# A minibinder for the cupin domain of ARB_04859

The target is the type-1 cupin domain of ARB_04859, a probable oxalate decarboxylase from Arthroderma benhamiae. The site is mostly β-sheet, with a nonpolar face, an accessible strand edge and polar loops around them.

Target sequence: FSLSKTRMLYGGWIREQVIQDLPTSHDIAGAQVHLIKGGIRQMHWHRVAEWAYIYAGSFLISAVTEDGQFQLDKLGVGDMYYFPKGAAHSLQGLEDENEILLIFDDGDFDRVGTTFMVADWISHTPKDVLAKNFGVPPSTFD

Starting binder: DPAASFMMRSMIEYREILRRLRAENADEPDSDEKEERIRIEAAKEAWPIISGGKGRFIALTNN

Computed backbone of the complex, before any changes:
Amino acid sequence: FSLSKTRMLYGGWIREQVIQDLPTSHDIAGAQVHLIKGGIRQMHWHRVAEWAYIYAGSFLISAVTEDGQFQLDKLGVGDMYYFPKGAAHSLQGLEDENEILLIFDDGDFDRVGTTFMVADWISHTPKDVLAKNFGVPPSTFD
Amino acid sequence: DPAASFMMRSMIEYREILRRLRAENADEPDSDEKEERIRIEAAKEAWPIISGGKGRFIALTNN
């Protein structure tokens, strides 16, 4: 197994782990995400399928499929949610402390399954274009 | 860390179920639809073991 590092986030932290398979098996990757109340895991998507298990607290989960179907769900401890590959989603912690476990089940996760973050797209978009899209002054994005 | 230990056990359980279901369906031709079905079935089978039968299992799927 790979050693994990905890990455500190504004609304909590994330720690990722990989179960490295033997040469004849697929890799399975996991992430442990901890959010404070109101903390957000920003909107993103993966090239791999993902399932989520609510370990502590509760979460508001929003998702949009590649087909444009959408779901907004409030999930609590014991609930499990499956996201197909390409489904954009975000997580918001609803209790004081919230913990969600994510499992990615595509064997090529580390090599081809990249996470696409909305913040990365925004950081490469001109401020005046963003301002028009969101109805705010361009200085909002300084 | 209890959550990290729980996650590792859950990942191992899911992987073993996934391997078994792939073997059981080896005669069916490979397709994206087959793989998605097997992934969902594996997660659905793993869920009561992981959760102890509490909560809900929900799958968002493409059409």
């Amino acid at each position: 197994f790979s050693l994990s590092k905890t990455r500190m986030l504004y609304g909590g932290w994330i720690r990722e782990q990989v179960i490295q398979d033997l040469p004849t098996s697929h890799d399975i990757a996991g992430a442990q995400v901890h959010l404070i109340k109101g903390g957000i895991r920003q909107m993103h998507w993966h090239r791999v399928a993902e399932w989520a298990y609510i370990y502590a607290g509760s979460f508001l989960i929003s998702a949009v499929t590649e087909d444009g179907q959408f779901q907004l769900d409030k999930l609590g401890v014991g609930d499990m949610y499956y996201f197909p590959k390409g489904a954009a989603h975000s997580l918001q912690g609803l209790e004081d402390e919230n913990e969600i476990l994510l499992i990615f089940d595509d064997g090529d996760f580390d090599r081809v399954g990249t996470t696409f973050m909305v913040a990365d797209w925004i950081s490469h978009t001109p401020k005046d274009v963003l301002a028009k899209n969101f109805g705010v002054p361009p200085s909002t994005f300084d | 860390d209890p959550a990290a230990s729980f996650m590792m056990r859950s990942m191992i359980e899911y992987r073993e179920i996934l391997r078994r279901l792939r073997a059981e369906n080896a005669d069916e031709p490979d397709s994206d639809e087959k793989e998605e079905r097997i992934r969902i079935e594996a997660a659905k089978e793993a869920w009561p073991i992981i959760s102890g039968g509490k909560g809900r299992f929900i799958a968002l799927t493409n059409n």

The binder starts with its first helix across target G30, L101 and I103, its second over W51 and Y53, and its strand paired with target M80 and Y82. All structures here are computed, and each verdict on binding is a prediction from a modelled interface, not a measurement.

## M11I + L18P

In the binder's first helix, M11 lies across target I19, I28, A29, G30 and I103, while L18 grazes D105. The mutant ranks worse and is dropped. I11 no longer reaches A29 or G30, and P18 has no stable contact. Shorter reach and a proline-distorted helix could both contribute.

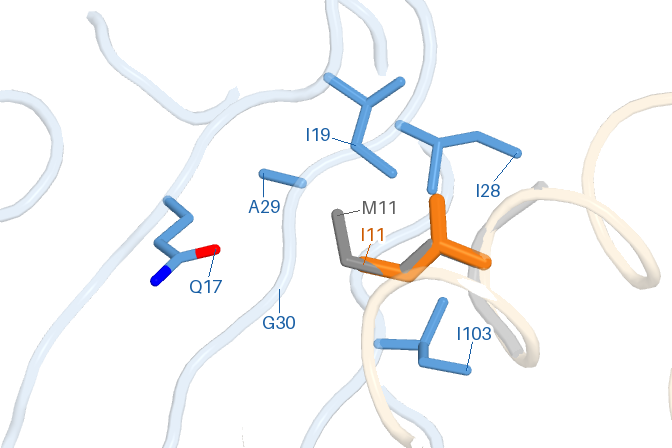
M11I near target A29, G30 and I103, with the old side chain gray, the new one orange and target residues blue. Only one of the repeated predictions is pictured each time, with dashes for its possible hydrogen bonds; a bond that most other predictions lack is treated as absent in the text.

## R22K + N63E

Binder R22 skims target H26 and D105, and the backbone of terminal N63 hydrogen-bonds to target D67. The ranking hardly moves, so neither edit is kept. K22 hydrogen-bonds to H26, and E63 adds contact with Q69, but such peripheral polar contacts probably offer little over contact with water.

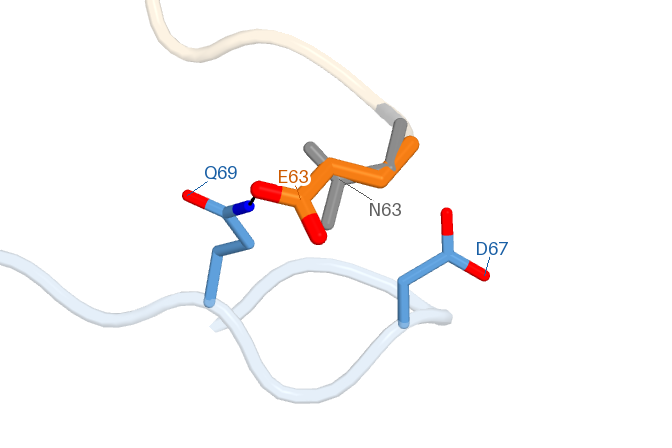
N63E beside target D67 and Q69.

## A46V + N63Q

A46, in the binder's second helix, has no lasting target contact, while N63 has its backbone bond to D67. The modelled interaction gets stronger, and this becomes the best design so far. V46 meets target W51, whereas Q63 only brushes D67 and Q69. Added nonpolar packing is a plausible cause, though neither edit is tested alone.

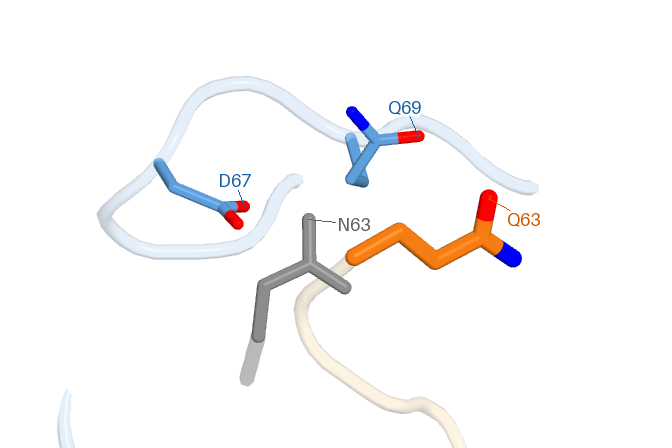
N63Q beside target D67 and Q69.

## Y14L + E36I

Binder Y14 rests on target I28, W51 and I103, and E36 lightly touches Y82 and P84. The result is a predicted loss, and the pair is discarded. L14 gives up I28, and I36 merely grazes Y82. Leucine may fit less well, or the second helix may miss its acidic side chain.

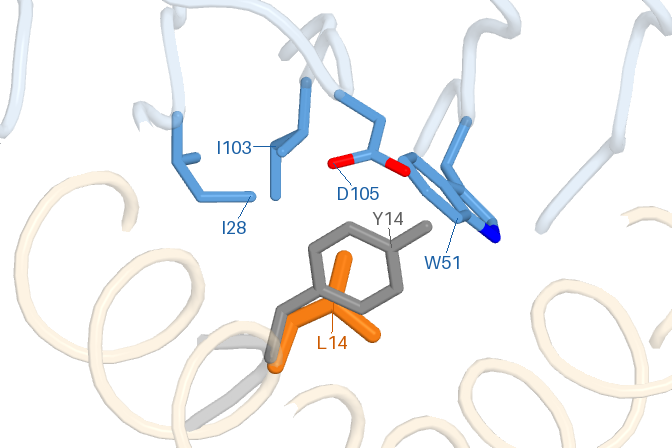
Y14L among target I28, W51 and I103.

## G55W + L60D

Binder loop residue G55 lies near target G78 and D79. L60 sits against target T65, Q71, Y81 and P84, pairing its backbone with Y82. This mutant ranks far worse and is set aside. W55 reaches W51 and M80, but D60 loses all steady contact. Charge probably disfavors this partly nonpolar patch, and replacing glycine may strain the loop.

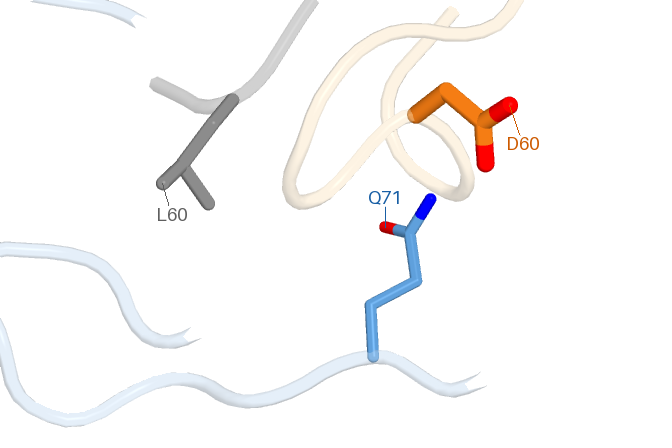
L60D near target Q71, with the old binder laid onto the new pose.

## I12P + R56M

I12, in the binder's first helix, just reaches target I19. Strand residue R56 forms a salt bridge with target D79 and hydrogen bonds with K74, D79 and M80. The predicted loss is large, and neither edit survives. The model cannot place the binder reliably, so new contacts are unknown. Proline may break the helix, and methionine cannot form the salt bridge.

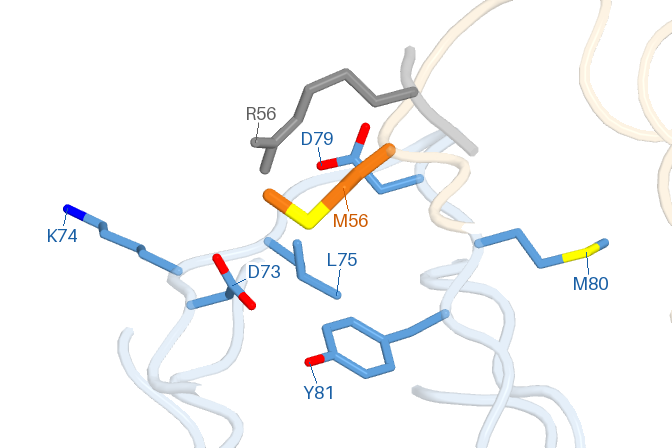
R56M near target K74, D79 and M80, with the mutant laid onto the earlier design's pose.

## P2A + S51M

Binder P2 brushes target Y55, and S51 sits against Y53. The modelled interaction gets much weaker, so both are reverted. The new residues keep the same partners, although binder D1, A3 and M7 lose contacts. These changes do not clearly explain so large a drop.

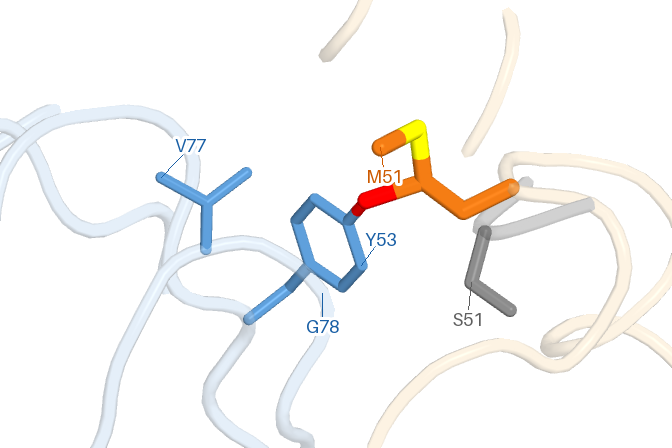
S51M beside target Y53.

## M7L + Y14I

Binder M7 covers target Q17, G30, A31, Q32, L101 and I103, and Y14 lies on I28, W51 and I103. A predicted gain makes this pair the best design so far. L7 lets go of Q32 and I14 of I28, while binder L18 and R39 gain contact with target W51. Compact side chains may let the helices settle closer. Yet I14 has the same partners as the earlier L14, so the gain cannot be assigned to it.

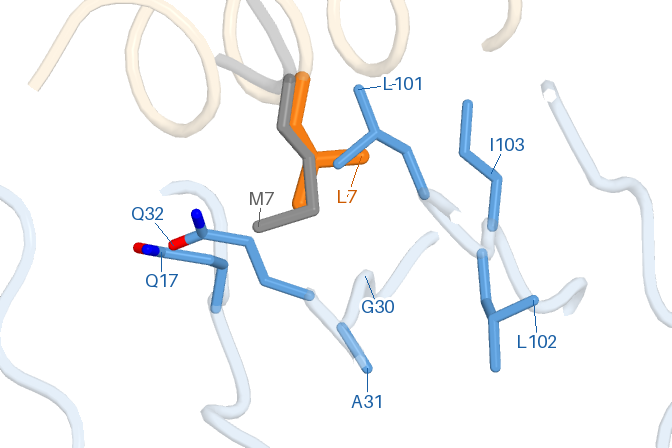
M7L over target G30, A31, L101 and I103.

## L7F + E36L

Binder L7 occupies the patch around target G30, A31, L101 and I103, and E36 leans on Y82. The mutant ranks far worse and is rejected. No reliable bound arrangement emerges. Phenylalanine may be too bulky here, although position 36 also loses its polarity.

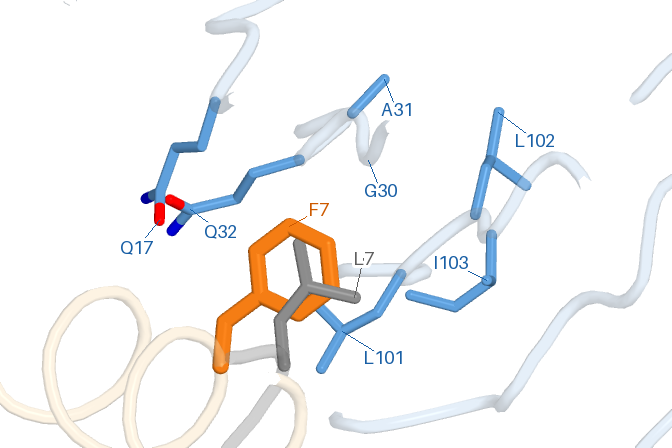
L7F with target G30, A31, L101 and I103.

## A3F + A43L

Binder A3 touches target Y55, and A43 is at the edge of contact with W51. A large predicted loss follows, and both alanines stay. F3 adds target Q32, E99 and L101, and L43 spans W51, M80 and Y82, but binder D1 and R39 lose hydrogen bonds. The extra bulk may wedge the helices out of position.

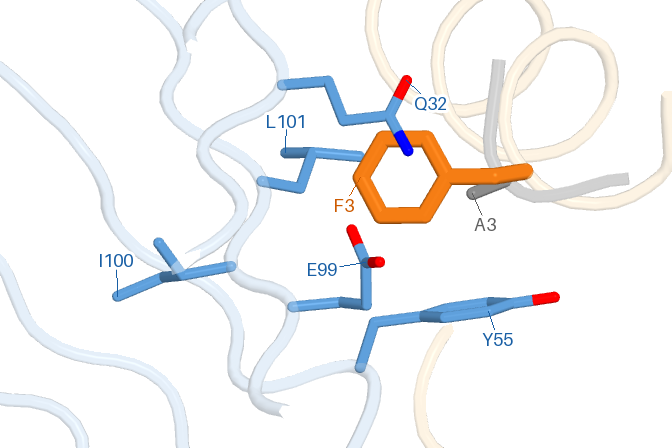
A3F among target Q32, Y55, E99 and L101.

## V46I + Q63N

In the best design so far, V46 has no persistent target contact, while Q63 bonds to target D67 through its backbone and touches Q69. The mutant ranks about level and is not adopted. I46 reaches M80, and N63 adds a hydrogen bond to Q69. The terminus seems tolerant of different polar residues.

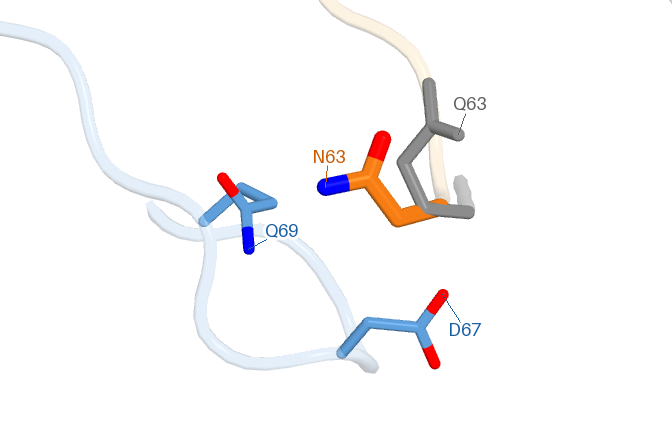
Q63N beside target D67 and Q69.

## M11L + L60W

Binder M11 spans target Q17 to I19, I28 to G30, and I103. L60 nestles among target A63, T65, Q71 and P84. The modelled interaction weakens, and the edits are dropped. L11 loses Q17, V18 and I28, while W60 keeps the strand pairing but trades A63 for Q69, F70 and Y81. As with isoleucine, a branched residue at 11 seems to lack methionine's reach.

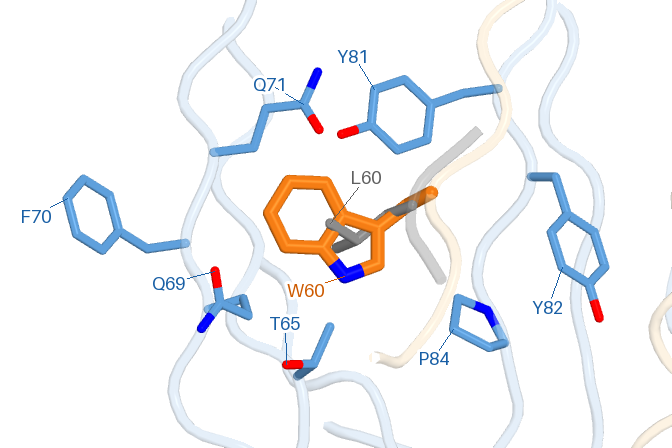
L60W among target Q69, F70, Q71 and Y81.

## R22P + I50L

Binder R22 now forms a salt bridge with target D105, and I50 lies against Y53. The ranking falls sharply, so neither edit carries forward. Both new residues lack steady contacts. Proline removes the charge and probably disturbs the helix, while leucine's different branching may suit Y53 poorly.

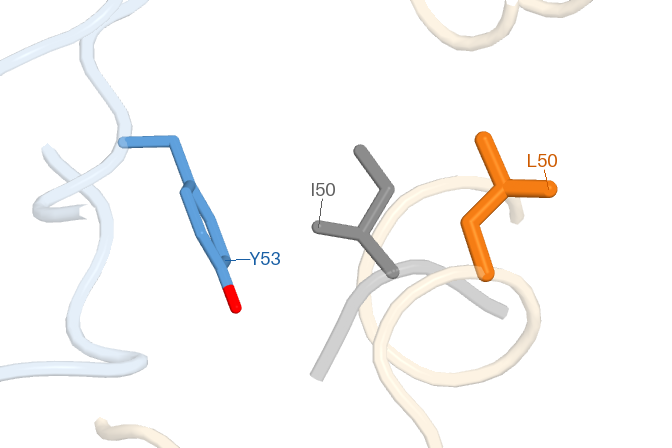
I50L near target Y53.

## L7I + E36D

Binder L7 covers target Q17, G30, A31, L101 and I103, and E36 contacts Y82. Predicted binding is essentially unchanged, and the best design so far stands. I7 exchanges Q17 and I103 for I19, and D36 hydrogen-bonds to Y82. Conserving size at 7 and charge at 36 appears to be tolerated.

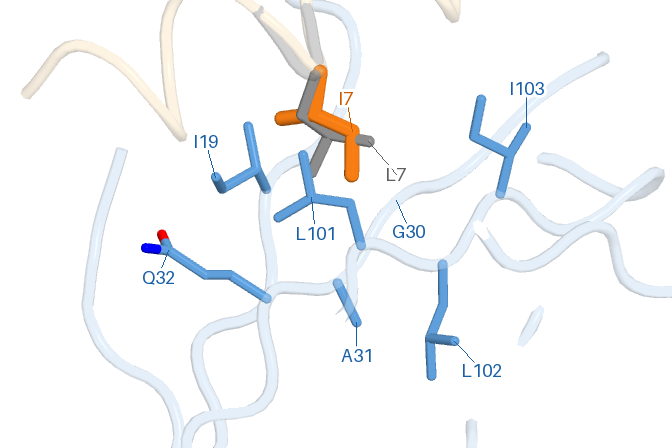
L7I among target I19, G30, A31 and L101.

## I14P + W47R

Binder I14 contacts target W51 and I103, and W47 lies over M80. This pair ranks far worse and is discarded. P14 retains only W51, R47 still touches M80, and binder D1, A3 and F6 lose contacts. A kinked helix could explain this, as could putting charge against nonpolar M80.

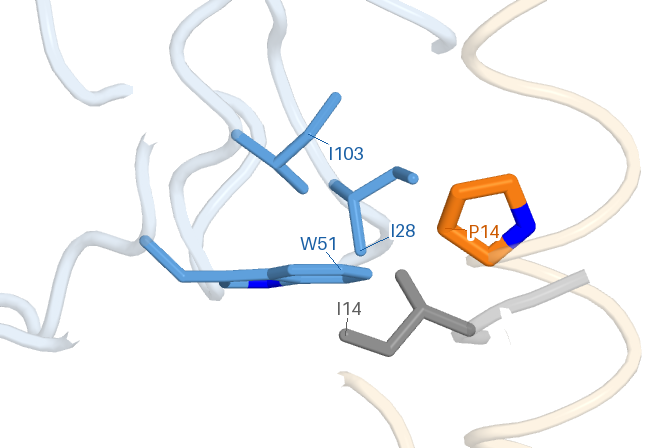
I14P near target I28, W51 and I103.

## M11F + L60Y

Binder M11 stretches from target Q17 to I103, and L60 sits by A63, T65, Q71 and P84. The modelled interaction becomes much weaker, and neither edit is retained. F11 gains target F1 but loses Q17, V18 and I103. Y60 hydrogen-bonds to D73 but leaves T65 and P84. Rigid rings probably fit these surfaces less well than the aliphatic chains do.

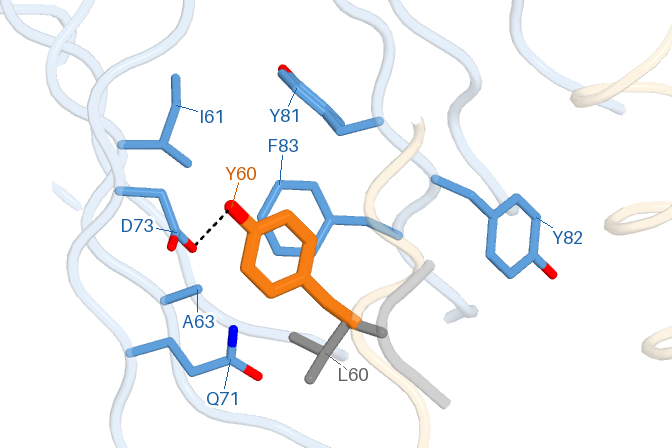
L60Y among target Q71, D73, Y81 and F83.

## The design carrying M7L + Y14I + A46V + N63Q

The best design overall ranks far better than the start, and its interface is predicted with confidence.

Final binder: DPAASFLMRSMIEIREILRRLRAENADEPDSDEKEERIRIEAAKEVWPIISGGKGRFIALTNQ

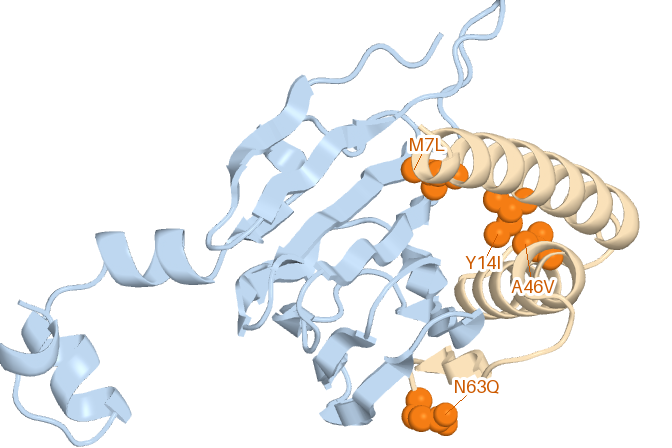
The final complex, with the target pale blue, the binder pale orange and side chains that differ from the start as orange spheres.

## What the target wants

Because the edits come in pairs, single-position preferences are inferences. On the binder's first helix, the predictions favor leucine or isoleucine at 7 over target G30 and L101, flexible methionine at 11, and isoleucine at 14 against target W51 and I103. On the second, they favor keeping W47 on target M80 and I50 on Y53.

The binder's strand, from R56 to L60, should keep its backbone pairing with target M80 and Y82, with leucine at 60. Binder R22 and R39 complement target D105, position 36 seems best left acidic, and position 63 accepts several polar residues.

The predictions argue against helix prolines at 12, 14, 18 and 22, aromatic rings at 7, 11 and 60, charge at 47 or 60, and added bulk at 3, 43, 51 and 55. A close fit appears to matter more than extra contacts.